# Reshaping a nanobody against PRTRC system protein C

The target is bacterial PRTRC system protein C: MTKPSEITVTEVQRKFIYEGRELADFNPELGAEDIKKMHAMTIPELASAVVEGPELKDGAHVYTFKKRLGTKG

The starting binder is a 119-residue nanobody, numbered sequentially along its chain: QVKLQESGGGLVQPGGSLRLSCASSVPVSSFFFMGWYRQAPGKQRELVAGIFSGGNTMYADSVKGRFTISRDDAKNTVFLQMNSLTTEDTAVYYCNAIEERYGTYTNYWGQGTQVTVSS

Predicted starting complex, target first:
């Protein structure tokens, strides 16, 4: 892993969506739950959020983070 | 050129302790996040512990209360104190640093250091 050994194989990109905005993918070696946990450091409500997806959209795997609410927003 | 060098791995008995070090060729305070990952044979690499530039930390559930990550800006080094080790902690441990520039995140990895917990 210490060299640029990413081969020419095209990987499907990931996107993380929260309330209509795209959150950064900090590390492709992390699963979506861990990416959510990292974002929870600056967006505390994500700590209890659920990860939905992925859905394939426009060539990307889209994960959606949803707050746990008693009612729909 | 960012370079990360791990040290401190080795053989230890169950219940023992080790302290891993990750020395950086650039100031560790400049990274968005530094962390330790581990990979046992036949398993996926997993995040063990991490520290953000602001000082907040995160830990895998399996190591909470036993492992402590810390950062020493003067030494350009991140440490992982590993206490109460079990055989389940046996793995190659990798240092990771994430640099953020203009919304782009670049990951750097060390070569790894072997930790073996065995009687």
């Amino acid at each position: 892993m210490t060299k640029p050994s990413e081969i020419t194989v095209t990987e499907v990109q990931r996107k993380f969506i929260y309330e209509g905005r795209e959150l950064a993918d900090f590390n492709p070696e992390l699963g979506a739950e861990d990416i959510k946990k990292m974002h929870a450091m600056t967006i505390p409500e994500l700590a209890s959020a659920v990860v939905e997806g992925p859905e394939l959209k426009d060539g990307a795997h889209v994960y959606t983070f949803k707050k746990r609410l008693g009612t729909k927003g | 050129q960012v370079k990360l060098q791990e040290s401190g791995g080795g053989l230890v008995q169950p219940g023992g302790s080790l302290r891993l070090s990750c020395a950086s060729s650039v100031p560790v305070s400049s990274f968005f996040f530094m962390g330790w990952y581990r990979q046992a044979p036949g398993k996926q690499r997993e995040l063990v512990a991490g520290i953000f530039s602001g000082g907040n930390t995160m830990y895998a559930d399996s190591v909470k209360g036993r492992f402590t990550i810390s950062r020493d800006d003067a030494k350009n080094t991140v440490f992982l104190q590993m206490n109460s080790l079990t055989t389940e902690d046996t793995a190659v441990y990798y240092c990771n640093a994430i640099e953020e520039r203009y919304g782009t995140y670049t990951n750097y990895w060390g070569q790894g250091t072997q930790v073996t917990v065995s009687s």

The site on the target combines a loop, Ala24 to Leu30, with a helical surface bearing Asp34, Lys37, Met38, Met41 and Thr42. All structures here are predicted, and every verdict on binding is computed from them, not measured. Each candidate is built from the current lead and compared with it.

## Met58Leu

The binder's Met58, in CDR2, rests against target Lys37 and Met38. What happens with a branched leucine there?

Predicted binding holds level, and the starting design remains the lead. Leucine reaches the same residues, so either nonpolar side chain seems adequate.

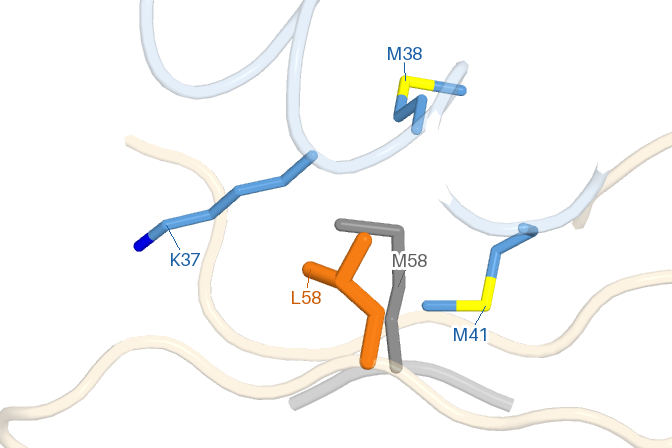
Met58Leu beside target Lys37, Met38 and Met41, with the old side chain gray, the new one orange and the target's residues blue. These views use one predicted model apiece and draw its polar contacts as dashes; some don't hold up in repeat predictions, and the text doesn't count them.

## Gly50Pro

Gly50, also in the binder's CDR2, has no steady contact with the target. How does a rigid proline fare in its place?

The result is a large predicted loss, and the change is dropped. No reliable pose emerges; proline may crowd its neighbors or strain the backbone in this setting.

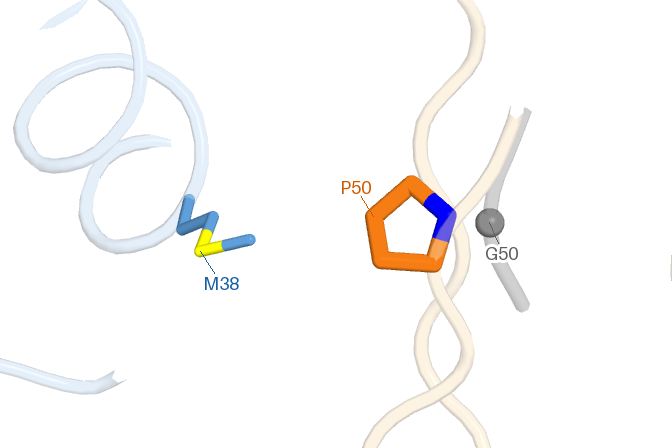
Gly50Pro near target Met38.

## Phe33Met/Phe52Val/Ile98Thr

The binder's Phe33 (CDR1) lies against target Met38, Phe52 (CDR2) against Met38 and Met41, and Ile98 (CDR3) against Phe26. What comes of shrinking all three?

The prediction hardly moves, so the lead stands. Met33 spans target Phe26, Met38 and Met41, Val52 keeps Met41, and Thr98 only grazes Phe26 and Met38. The pose shifts, costing binder Tyr37 its hydrogen bond to target Asn27 and binder Met58 its contact with Met38. New and broken contacts may cancel out.

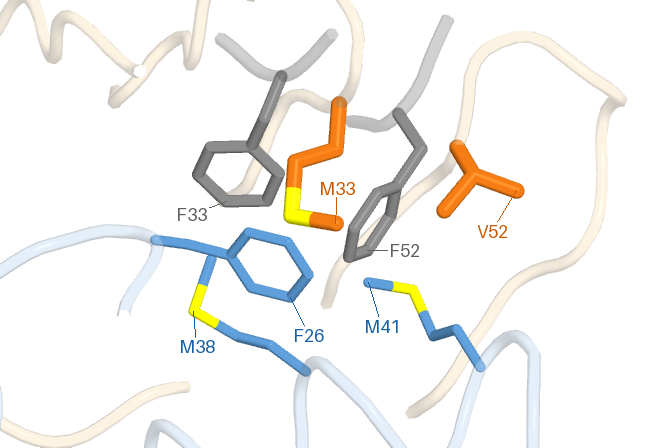
Phe33Met and Phe52Val with target Phe26, Met38 and Met41.

## Asn107Ala

In the binder's CDR3, Asn107 hydrogen-bonds to the backbone of target Phe26 and to Asn27, against which it also nestles. What does trimming it to alanine do?

It brings a predicted loss and is set aside. The binder no longer settles into a dependable pose, probably because a methyl group cannot supply the amide's hydrogen bonds.

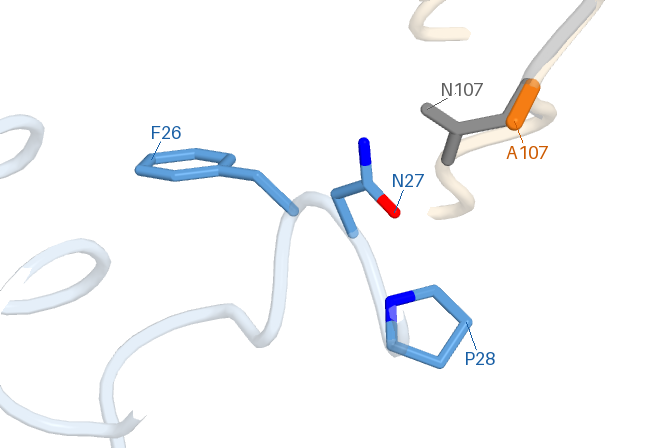
Asn107Ala, laid onto the earlier design's pose, beside target Phe26, Asn27 and Pro28.

## Met58Arg

The binder's Met58 still meets target Lys37 and Met38. How does a positively charged arginine compare?

Predicted binding falls sharply, leaving the lead unchanged. The model finds no convincing pose. Since leucine is tolerated, the likely trouble is a bulky positive group beside the target's own positive Lys37.

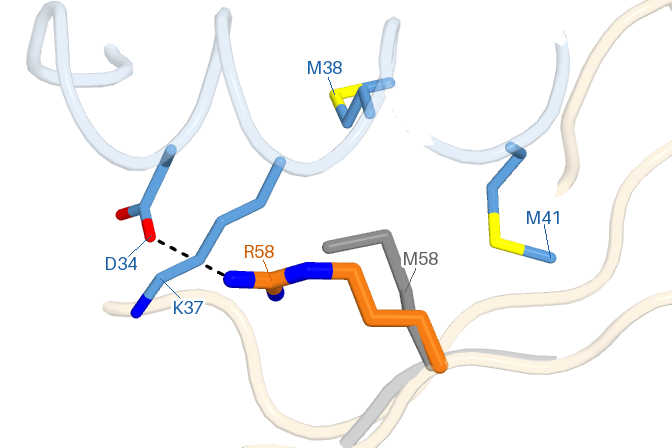
Met58Arg near target Asp34, Lys37, Met38 and Met41.

## Phe31Leu/Phe33His/Phe52Asn

The binder's Phe31, in CDR1, has no lasting target contact, while Phe33 covers target Met38 and Phe52 covers Met38 and Met41. What follows when they become leucine, histidine and asparagine?

This candidate earns a predicted gain and becomes the current lead. Leu31 stays off the target, His33 meets Met38 and Met41, and Asn52 keeps Met41, while binder Met58 lets go of Met38. Smaller side chains may fit the helix more comfortably, but the earlier shrinking brought no gain, and no single change can take the credit.

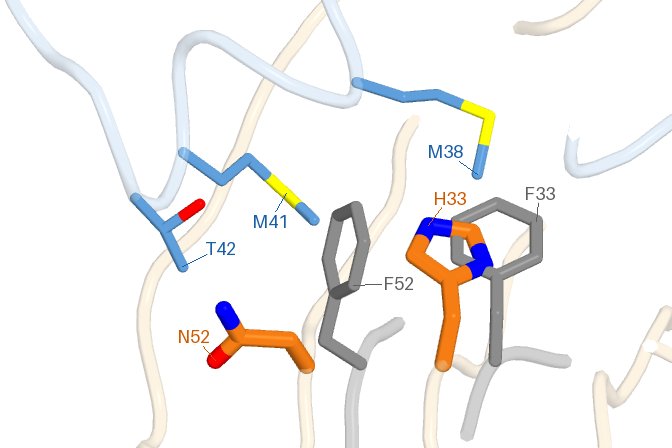
Phe52Asn and Phe33His facing target Met38, Met41 and Thr42.

## Phe32Arg/Asn56Tyr/Tyr105Trp

The binder's Phe32 (CDR1) leans on target Phe26, Asn56 (CDR2) brushes Met41, and Tyr105 (CDR3) lies over Ala24 and Phe26. What is the effect of arginine at the first and large aromatics at the others?

A predicted loss follows, and none is kept. Arg32 only skims Phe26, yet Tyr56 settles on Met41, Trp105 retains Ala24 and Phe26, and binder His33 picks up Phe26. These contacts neither explain the loss nor single out a cause.

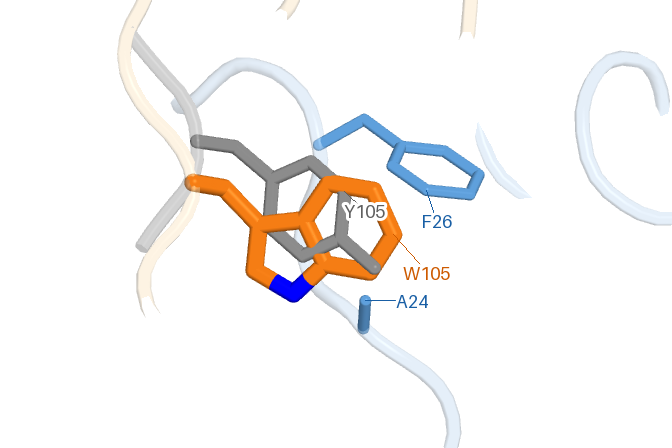
Tyr105Trp over target Ala24 and Phe26.

## Gly50Pro, with His33 and Asn52 present

In the current lead, binder Gly50 just grazes target Met41. What does proline do now?

This time it yields a predicted gain and is carried forward. Pro50 sits against target Met38 and Met41. In the binder's framework, Leu47 gains contact with target Asp34 and Met38, and Trp109 with Glu29. Replacing the phenylalanines has plausibly made room for proline's nonpolar ring. The same change can have opposite effects among different neighbors.

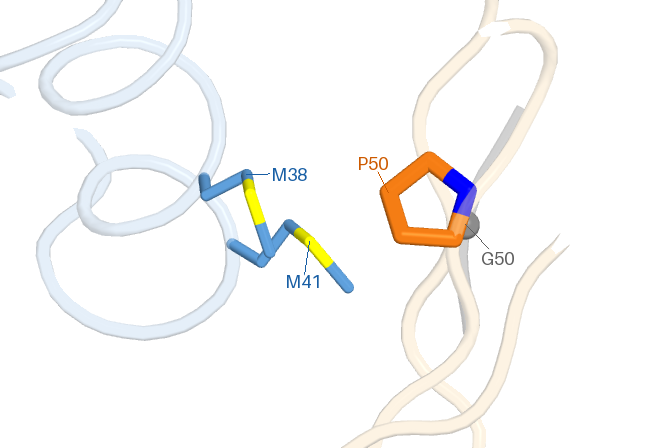
Gly50Pro against target Met38 and Met41.

## Tyr102Arg

Tyr102, in the binder's CDR3, makes no consistent contact with the target. Does arginine make a difference?

The prediction is essentially unchanged, so tyrosine stays. Arginine finds no steady partner either, suggesting that this position lies outside the interface.

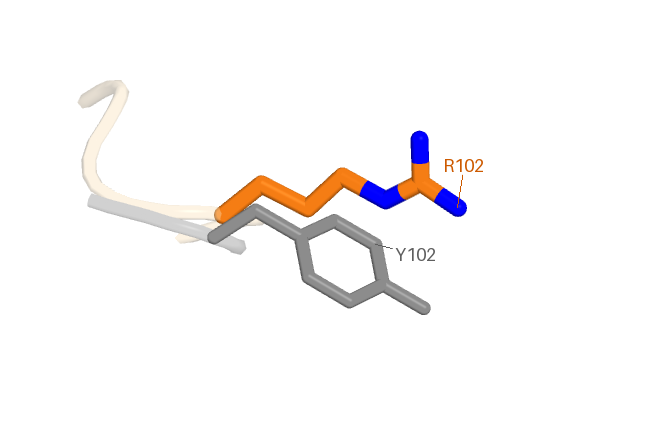
Tyr102Arg, with no target residue close enough to draw.

## Phe32Asp

The binder's Phe32 rests on target Phe26. What if a small, negatively charged aspartate replaces the ring?

A predicted gain makes this candidate the current lead. Asp32 has only a glancing contact with Phe26, so the contacts do not account for the improvement. The aromatic pairing appears dispensable.

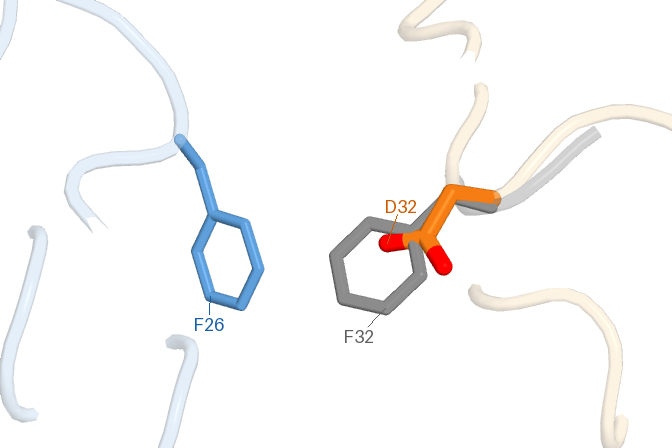
Phe32Asp beside target Phe26.

## Thr104Ile

The binder's Thr104, in CDR3, has no regular partner on the target. How does the more hydrophobic isoleucine fare?

It registers as neither a predicted gain nor a loss, and is not adopted. Isoleucine also stays clear of the target, presumably leaving its added nonpolar surface unused.

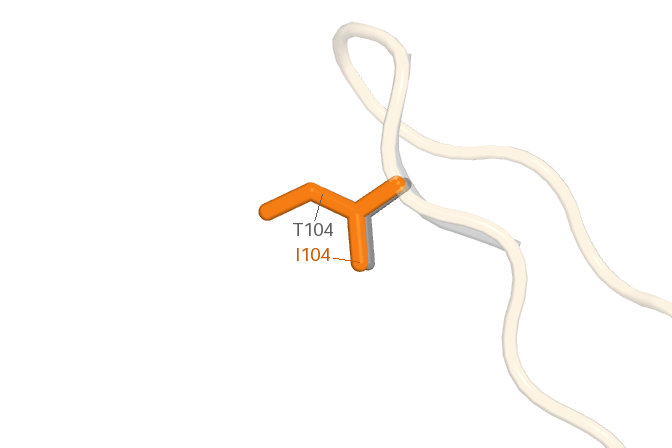
Thr104Ile, with no target residue near enough to show.

## Ile51Phe

Ile51 sits between the binder's Pro50 and Asn52 and lightly touches target Met41. What does a phenylalanine ring do here?

The predicted loss is large, and isoleucine is retained. Phe51 still only brushes Met41, while Pro50 loses target Met38 and Asn52 loses Met41. The ring probably disturbs CDR2, displacing the neighbors that do the packing.

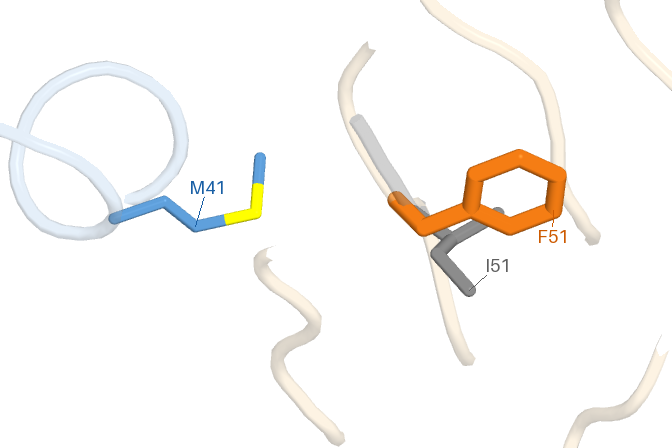
Ile51Phe near target Met41.

## His33Asn/Asn96Glu/Asn107Arg

The binder's His33 now contacts target Phe26 and Met38, Asn96 (CDR3) grazes Asn27, and Asn107 hydrogen-bonds to Asn27 and the Phe26 backbone. What happens with a smaller side chain at 33 and opposite charges at the other two?

The candidate suffers a steep predicted loss and is discarded. It has no trustworthy pose. Losing Asn107 is a reasonable suspect, given the alanine result, but the other changes may contribute.

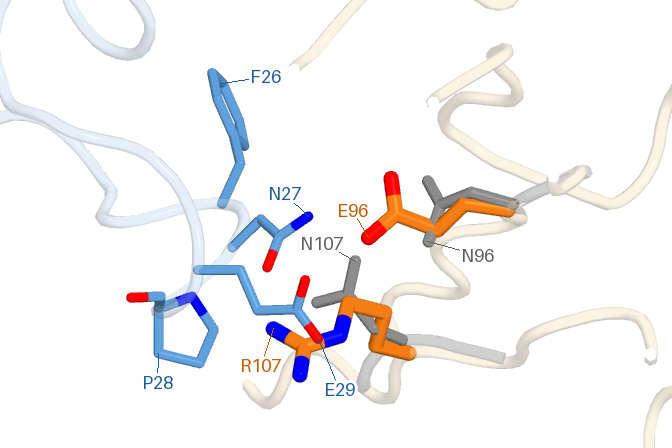
Asn107Arg and Asn96Glu, laid onto the earlier design's pose, beside target Phe26, Asn27, Pro28 and Glu29.

## Asp32Thr

The binder's Asp32 skims target Phe26. How does an uncharged threonine compare?

The two come out about even in predicted binding, and aspartate remains. Thr32 has no steady target contact, which suggests that aspartate's advantage over phenylalanine depends on neither negative charge nor touching Phe26.

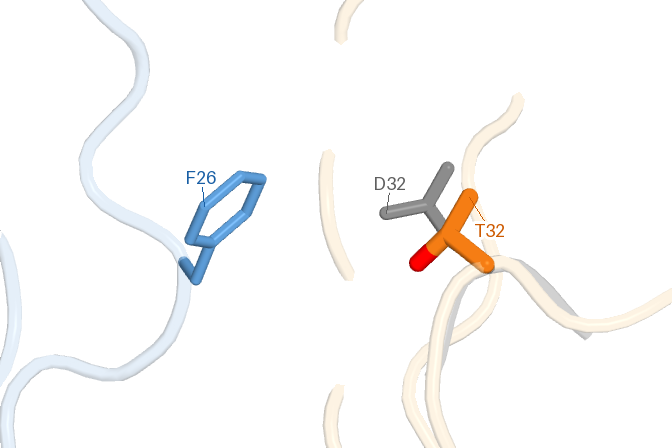
Asp32Thr near target Phe26.

## Arg101Ile

Arg101, in the binder's CDR3, forms no stable contact with the target. What comes of exchanging it for nonpolar isoleucine?

Predicted binding stays put, as does the lead. Isoleucine does not engage the target either; like positions 102 and 104, this one seems peripheral.

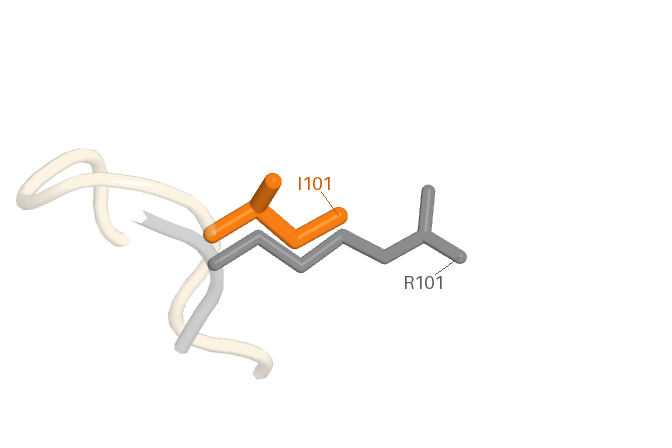
Arg101Ile, with no target residue within drawing range.

## Tyr105Met

The binder's Tyr105 covers target Ala24 and Phe26. What does a flexible methionine do instead?

The prediction shows no real difference, so tyrosine is kept. Met105 gives up Ala24 but holds Phe26, hinting that nonpolar contact with Phe26 is enough.

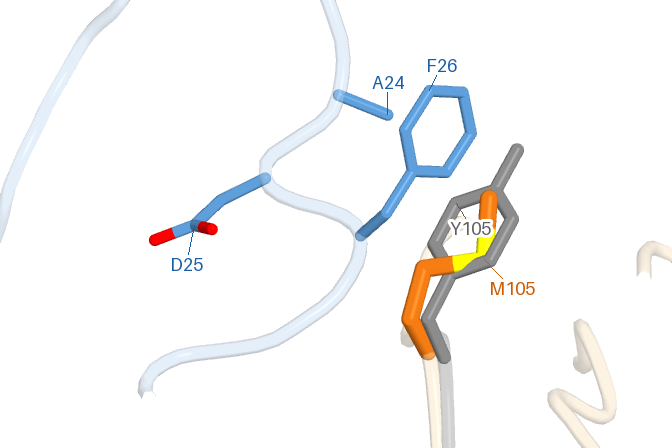
Tyr105Met beside target Ala24, Asp25 and Phe26.

## What this target wants from a binder

The best design carries Phe31Leu/Phe32Asp/Phe33His/Gly50Pro/Phe52Asn, a large predicted gain over the start, with a confidently modelled interface: QVKLQESGGGLVQPGGSLRLSCASSVPVSSLDHMGWYRQAPGKQRELVAPINSGGNTMYADSVKGRFTISRDDAKNTVFLQMNSLTTEDTAVYYCNAIEERYGTYTNYWGQGTQVTVSS

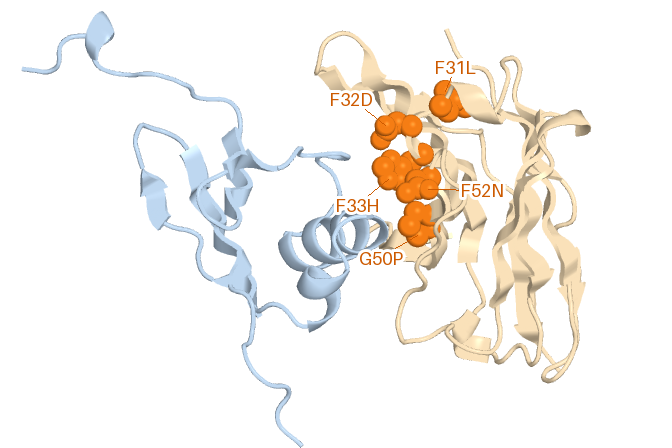
The final complex, with the target pale blue, the binder pale orange and side chains that differ from the start as orange spheres.

At the target's loop, the predictions favor keeping binder Asn107, whose amide hydrogen-bonds to Asn27 and the Phe26 backbone. Binder His33, Ile98 and Tyr105 surround Phe26, with methionine also acceptable at 105. The framework contributes too, though these positions go untested: Tyr37 hydrogen-bonds to target Asn27, Arg45 forms a salt bridge with Glu29, Trp109 rests on Glu29, and Leu47 meets Leu30, Asp34 and Met38.

Over the helix's Met38 and Met41, the predictions favor compact side chains: binder His33, Pro50 and Asn52, with Asn56 alongside. Position 58, next to target Lys37, suits a nonpolar methionine or leucine. At the edge, position 32 does well with a small polar residue, while the changes at 101, 102 and 104 make little difference.

The predictions argue against replacing the binder's Asn107, putting arginine at 58 or phenylalanine at 51, and introducing Pro50 while the original phenylalanines at 31, 33 and 52 remain.